The target was the UPF0235 protein SAMN02745220_01382 from Desulfocapsaceae.

Target sequence: MSYLAINRDGSLLIRVYVQPKASRNSIIGIHDDALKIAVTSPPVDGKANQAVAGYLAKVLGVAKRDINLSSGQTSRRKVFQVSGKTMEEVHGLIESILAD

Starting antibody Fv, numbered sequentially along each chain: VH: EVQLVESGGGLIQPGGSLRLSCAASGFTISDKAMSWVRQAPGKGLEWVSVIQASGKTYYADSVKGRFTISRDNSKNTLYLQMSSLRAEDTAVYYCARTKGQYFEYWGQGTMVTVSS VL: DIQMTQSPFTLSASVGDRVTITCRASQSDGSVYNWYQQKPGKAPKLLIYAATNLYSGVPSRFSGSESGTDFTLTISSLQPEDFATYYCQQDFSIIATFGQGTKVEIK

A model of the two together, with the target as the first chain:
């Protein structure tokens, strides 16, 4: 759970480390307390941020509007705010992916 | 229109207790995270405490064990109960509506002076 | 611990000047950086959230940017009402930390 935190308003935060220029979007591990996500796009483009948010929404089973970038717009280290899921639910989904 | 009005500040001796109030209008206080932020005279801002919509509370280390944040949802009012007050607690106290990681609306503040 | 340093502490400027204020983190940690304006005797007012987003109702002469561990507030053409103290606010999760402030004064 190093990549998850509770925001001051009680919403969930996911710390992400983006690996750019991959062949596909995927969760590939943990990097320095962040969820390491490979993406096909460069990490500094607004499209890359939207792509990571869309991928997380799909993986977590939430709407795209429920995933919002909180920090790291031009950085490989990004934090996204998640609505509609608990920390336990998100952790369970991600751990299942990492175990495969 | 969102409004936050703080009250209950005043002069108190070290070791004393004081309760601050923040009356909210234009939204339902129990639906939002609410914070107290203080500013010592001539100094910068310091976050003090938050109560989340769930009722979960968190405190800055400098006030933990001495201050209690609470709310009365029937009165749409946030409170800060302060005890064991010290000179370094002297500040203007603001209540602020918290969204994500920022403070989007602020009251005008109430002054607390802790002095012998 | 993440240290942050706001600079300059005081800045003298004239109406029409471009003003730049920097908040620097000691390391990259995924924190959010927000900017507030405070006039004497008044509460702070949110200007920029999440480093680059202009809050509703804030004039477009205000902008925010980030580069590595440097976070910048820019006022493109300073107006008389912009003479104030500006604070950056760092936030990782629950605890909010404010910079020491930058007082923008009339030259």
């Amino acid at each position: 759970m190093s990549y998850l935190a509770i925001n001051r308003d009680g919403s969930l935060l996911i710390r992400v480390y983006v690996q750019p220029k991959a062949s596909r979007n995927s969760i590939i591990g943990i990097h320095d307390d962040a969820l390491k996500i490979a993406v096909t796009s460069p990490p500094v483009d607004g499209k890359a941020n939207q792509a990571v948010a869309g991928y997380l929404a799909k993986v977590l089973g939430v709407a795209k509007r429920d995933i919002n970038l909180s920090s790291g717009q031009t950085s490989r280290r990004k934090v996204f705010q998640v609505s509609g899921k608990t920390m336990e639910e998100v952790h369970g989904l991600i751990e299942s992916i990492l175990a495969d | 229109e969102v409004q936050l009005v703080e009250s209950g500040g005043g002069l108190i001796q070290p070791g004393g207790s004081l309760r601050l109030s923040c009356a909210a209008s234009g939204f339902t206080i129990s639906d939002k995270a609410m914070s107290w932020v203080r500013q010592a005279p001539g100094k910068g801002l310091e976050w003090v405490s938050v109560i989340q919509a769930s009722g979960k509370t968190y405190y800055a280390d400098s006030v933990k064990g001495r201050f209690t944040i609470s709310r009365d949802n029937s009165k749409n009012t946030l409170y800060l109960q302060m005890s064991s007050l010290r000179a370094e607690d002297t500040a203007v106290y603001y209540c602020a509506r918290t969204k994500g990681q920022y403070f989007e609306y602020w009251g005008q503040g109430t002054m607390v002076t802790v002095s012998s | 611990d993440i240290q942050m340093t706001q600079s300059p502490f005081t800045l003298s400027a004239s109406v029409g000047d471009r003003v730049t204020i920097t908040c620097r983190a000691s390391q990259s940690d995924g924190s959010v950086y927000n900017w507030y304006q405070q006039k004497p005797g008044k509460a702070p007012k949110l200007l920029i959230y999440a480093a680059t987003n202009l809050y509703s109702g804030v004039p477009s002469r205000f902008s925010g940017s980030e580069s590595g561990t440097d976070f910048t507030l820019t006022i493109s053409s300073l107006q008389p009402e912009d003479f104030a103290t500006y604070y950056c606010q760092q936030d990782f999760s629950i605890i909010a930390t404010f910079g020491q402030g930058t007082k923008v004064e009339i030259k």

Every structure and outcome here is a computed prediction, not a lab measurement.

The first variant paired light-chain D29R in CDR-L1 with light-chain T52V in CDR-L2, and in silico it raised affinity. D29 had made no steady contact, while the arginine sat near target R77, a like charge. Valine traded threonine's hydrogen bond to target Q73 for packing against it, and a backbone hydrogen bond to target S71 shifted from light-chain G30 to S31. These contacts did not readily explain the gain. The pair became the template for the next variant.

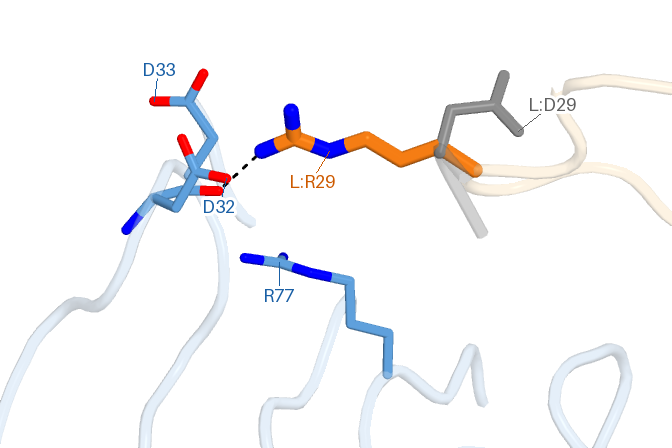
Light-chain D29R near target D32, D33 and R77, with the old side chain in gray, the new one in orange and target residues in blue. Each close-up shows one of several predicted models, with close polar atoms joined by dashes; some don't hold up in repeat predictions, and the text doesn't count them.

With heavy-chain Q52W in CDR-H2 and light-chain F92W in CDR-L3, predicted association was strongly disfavored relative to the template. Q52 had hydrogen-bonded to the backbone of target N7 and R8 and rested against D9, while F92 had only grazed target L13. The variant could not be placed reliably on the target and was dropped. Either tryptophan may have been too bulky.

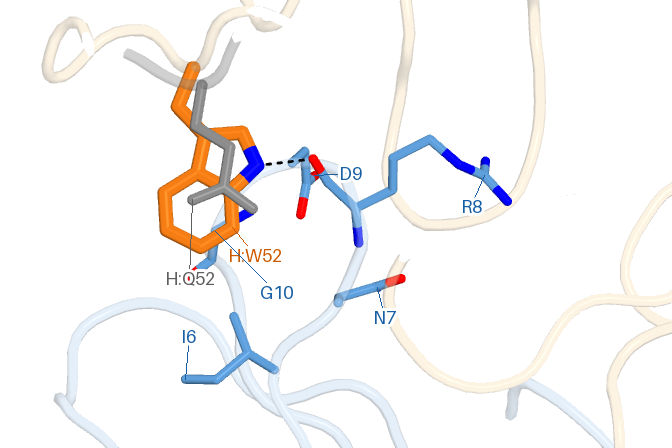
Heavy-chain Q52W beside target I6, N7, R8, D9 and G10.

Heavy-chain G100S in CDR-H3, together with light-chain A96I in CDR-L3, likely made a far looser binder. G100 had hydrogen-bonded to target D9 through its backbone, and A96 had just brushed target R8. No dependable binding arrangement emerged, so the template stood. Both mutations enlarged small residues next to the same target loop, which suggested crowding.

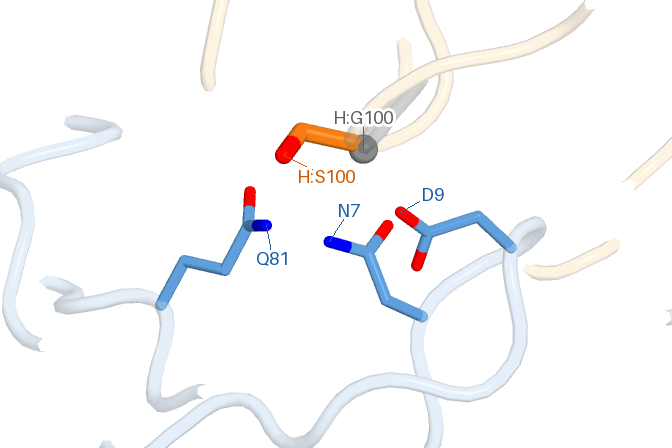
Heavy-chain G100S, laid onto the earlier design's pose, with target N7, D9 and Q81.

Light-chain S93G, in CDR-L3, left the modelled binder about as sticky as before. The backbone-to-backbone hydrogen bond with target R8 survived, as it needs no side chain. Neighboring light-chain F92 gained packing against target A5, L13 and R15, without a clear net benefit. The template kept its serine.

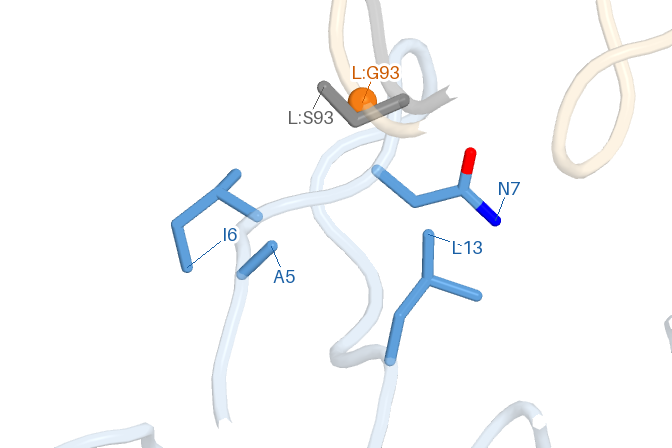
Light-chain S93G near target A5, I6, N7 and L13.

The interface with light-chain D91E and F92Y, both in CDR-L3, was predicted to be worse than the template's. Glutamate preserved aspartate's salt bridge to target R8, and tyrosine leaned on target R15 where phenylalanine had skimmed L13. The longer acid or the added hydroxyl may have fitted poorly, but the contacts showed no obvious fault. Neither was kept.

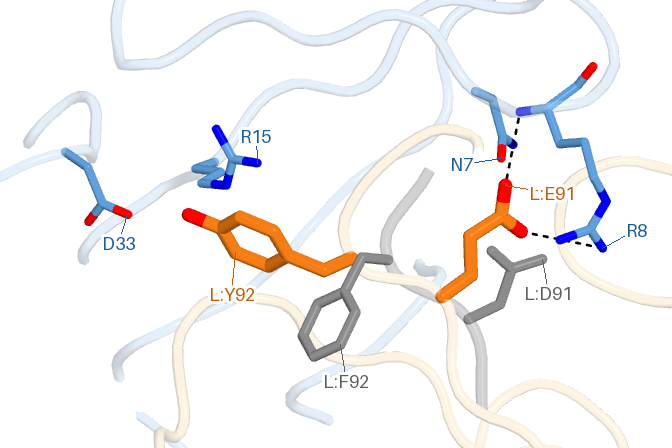
Light-chain D91E and F92Y with target N7, R8, R15 and D33.

In silico, heavy-chain T98D and Q101T, both in CDR-H3, raised affinity. T98 had simply packed against target R8. Aspartate kept that contact and added a salt bridge, giving the arginine a second acidic partner alongside light-chain D91. Q101 had packed against target N7 and L13 and made a backbone hydrogen bond to R8, whereas threonine touched them only lightly. Heavy-chain W47 also met R8, and heavy-chain G100 switched its hydrogen bonding from target D9 to R8. The salt bridge was a plausible source of the gain, though neither mutation was tested alone. Both entered the template.

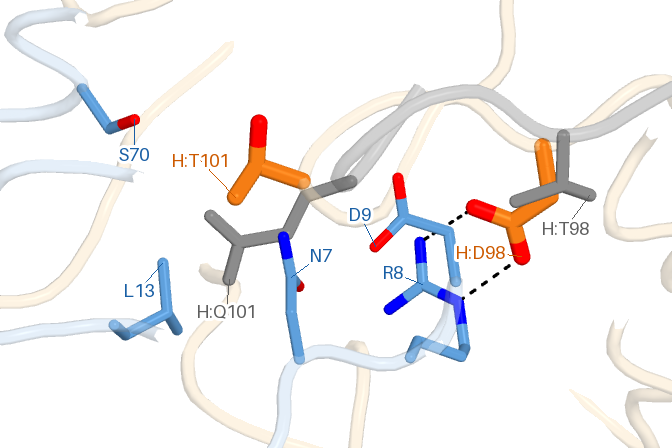
Heavy-chain T98D and Q101T with target N7, R8, D9, L13 and S70.

For the binder carrying heavy-chain V50P and Q52A in CDR-H2, computed association was less favorable than for the template. Proline packed against target R8 as valine had. Alanine also touched R8, but lacked the amide with which glutamine had hydrogen-bonded to the backbone of target N7 and R8. Light-chain F92 lost its contacts with target A5 and L13 too. The missing hydrogen bonds probably mattered, although proline may also have strained the backbone. The pair was set aside.

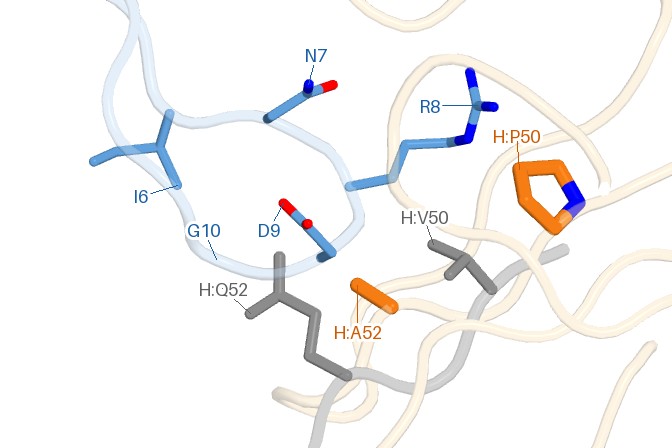
Heavy-chain V50P and Q52A with target I6, N7, R8, D9 and G10.

Heavy-chain G100M likely loosened binding a great deal. Glycine had held target R8 through a backbone hydrogen bond, and with methionine there was no convincing placement on the target. This single mutation suggested that the site needed glycine's small size or unusual backbone freedom. Glycine stayed.

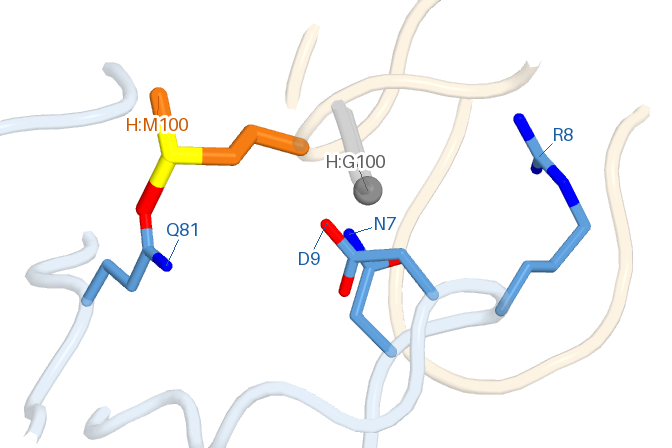
Heavy-chain G100M near target N7, R8, D9 and Q81.

Light-chain A96F rendered the modelled binder much less sticky. The ring pressed against target R8, which alanine had scarcely reached. Light-chain I94 gained packing on R8 but lost its backbone hydrogen bond to it. As isoleucine may have done earlier, the larger residue seemed to crowd the arginine's pocket, and it was discarded.

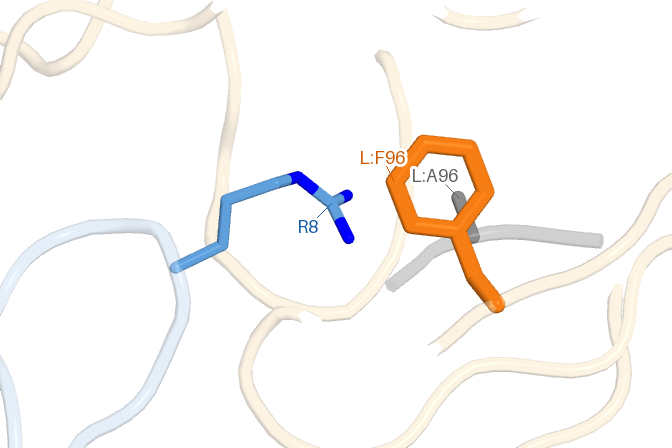
Light-chain A96F beside target R8.

The predicted interface with heavy-chain K99Q, in CDR-H3, was about equal to the template's. Lysine had made only glancing contact with target N7, D9 and Q81, and glutamine did the same with the last two. The positive charge apparently contributed little, and the template was unchanged.

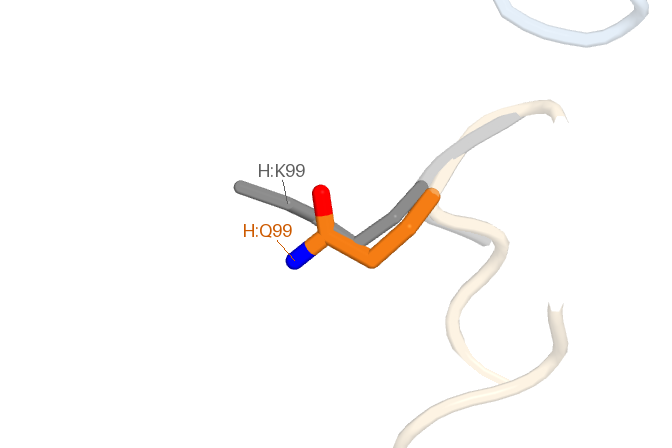
Heavy-chain K99Q, with no target residue close enough to be drawn.

In silico, light-chain S31D in CDR-L1 increased affinity. Serine had made a backbone hydrogen bond to target S71. Aspartate instead formed a salt bridge with target R15, while light-chain G30 took over the bond to S71. Light-chain S93 lost its backbone hydrogen bond with target R8, but pairing a second target arginine with an acid apparently outweighed that. D31 joined the template.

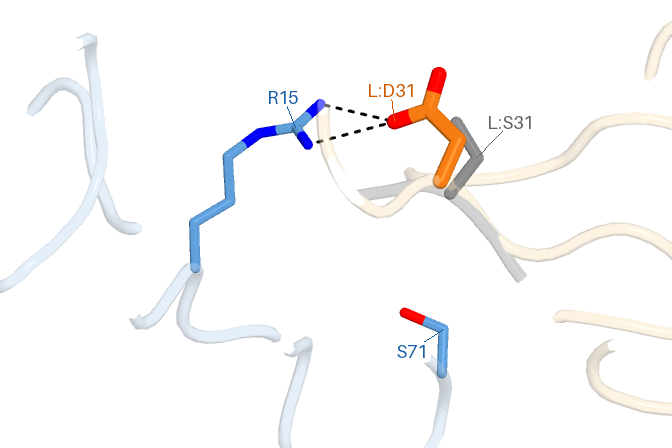
Light-chain S31D with target R15 and S71.

When light-chain S93G was tried on this template, predicted association was favored. Serine had by then been hydrogen-bonding to the backbone of target I6, and glycine made only faint contacts nearby. However, light-chain I94 now packed against target I6, and light-chain R29 against target R15 and D33. Removing the side chain may have let the light-chain loops settle closer. The mutation had been neutral before, so its value seemed to depend on the intervening changes. It was carried forward.

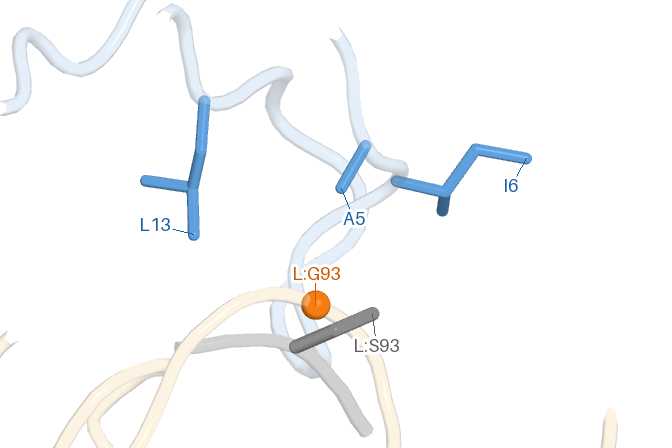
Light-chain S93G near target A5, I6 and L13.

Heavy-chain A33Q in CDR-H1, combined with light-chain D31R, likely made a much weaker binder. Glutamine rested against target D9 as alanine had, although heavy-chain Q52 lost its own contact there. At light-chain position 31, the salt bridge to target R15 gave way to two positive charges side by side. Repulsion was the likeliest cause, but the glutamine may have contributed. The template was retained.

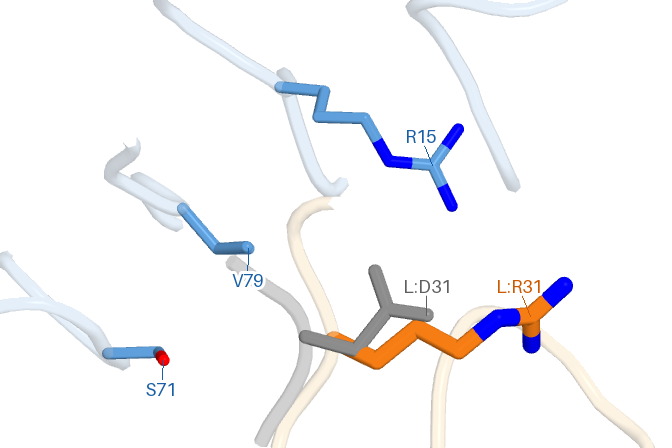
Light-chain D31R with target R15, S71 and V79.

Heavy-chain G100E made the modelled binder far less sticky. The backbone hydrogen bond to target R8 was replaced by bonds to N7 and D9, glutamate packed against target Q81, and light-chain I94 lost its packing on R8. An acid near target D9 may have been unwelcome, but since serine and methionine variants also fared badly, the loss of glycine itself was the simpler explanation. The mutation was dropped.

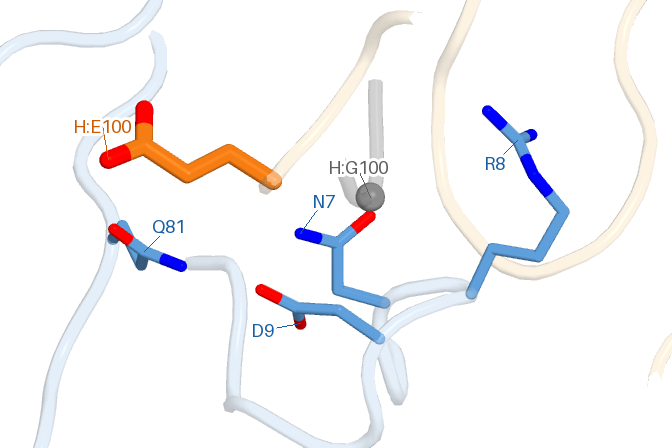
Heavy-chain G100E near target N7, R8, D9 and Q81.

With heavy-chain T101E, the interface was predicted to be worse than the template's. Threonine had come to pack against target L13, and glutamate exchanged that for a hydrogen bond to target S70. Light-chain R29 also lost its packing on target D33. One polar bond probably could not repay the lost packing and the cost of placing a charge near leucine. Threonine stayed.

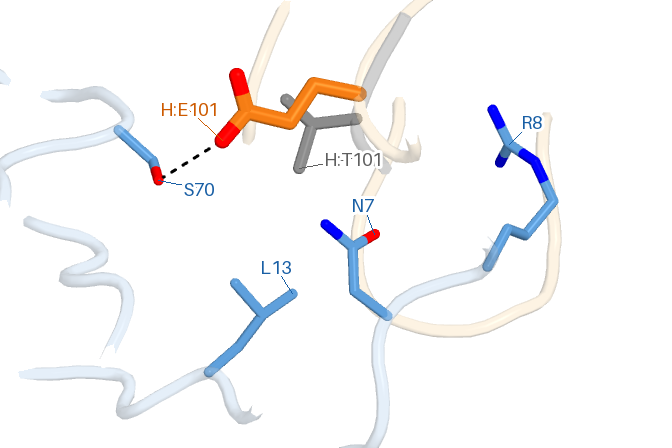
Heavy-chain T101E with target N7, R8, L13 and S70.

The best design overall carried heavy-chain T98D and Q101T with light-chain D29R, S31D, T52V and S93G. It was predicted to bind far better than the starting antibody, through a confidently modelled interface.

Final sequence: VH: EVQLVESGGGLIQPGGSLRLSCAASGFTISDKAMSWVRQAPGKGLEWVSVIQASGKTYYADSVKGRFTISRDNSKNTLYLQMSSLRAEDTAVYYCARDKGTYFEYWGQGTMVTVSS VL: DIQMTQSPFTLSASVGDRVTITCRASQSRGDVYNWYQQKPGKAPKLLIYAAVNLYSGVPSRFSGSESGTDFTLTISSLQPEDFATYYCQQDFGIIATFGQGTKVEIK

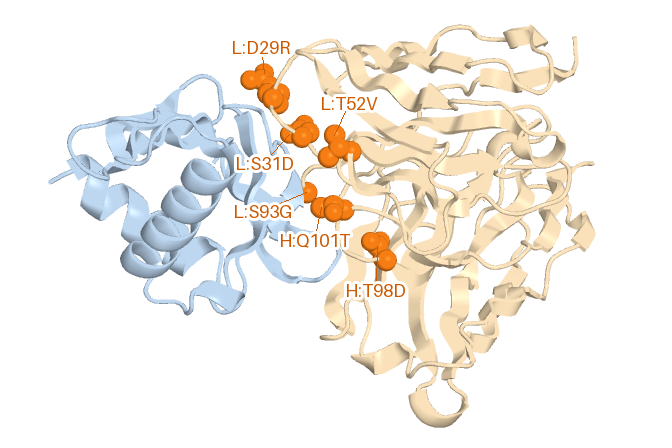
The final complex, with the target in pale blue, the binder in pale orange and side chains that differ from the start as orange spheres.

The predictions favored a binder built around target R8, with short acids at heavy-chain 98 and light-chain 91 pairing its charge and heavy-chain W47, V50 and F103 and light-chain I94 packing around it. Heavy-chain Q52 supplied an amide to hold the backbone of that target loop. Target R15 was best met by aspartate at light-chain 31, while light-chain R29 ended up in a salt bridge with target D33. The patch around target L13 suited uncharged side chains, namely light-chain F92 and heavy-chain T101.

The predictions also favored staying small near the R8 loop, with glycine at heavy-chain 100, alanine at light-chain 96 and, once the other changes were in place, glycine at light-chain 93. They argued against added bulk at the first two of those positions, a positive charge at light-chain 31 and an acid at heavy-chain 101.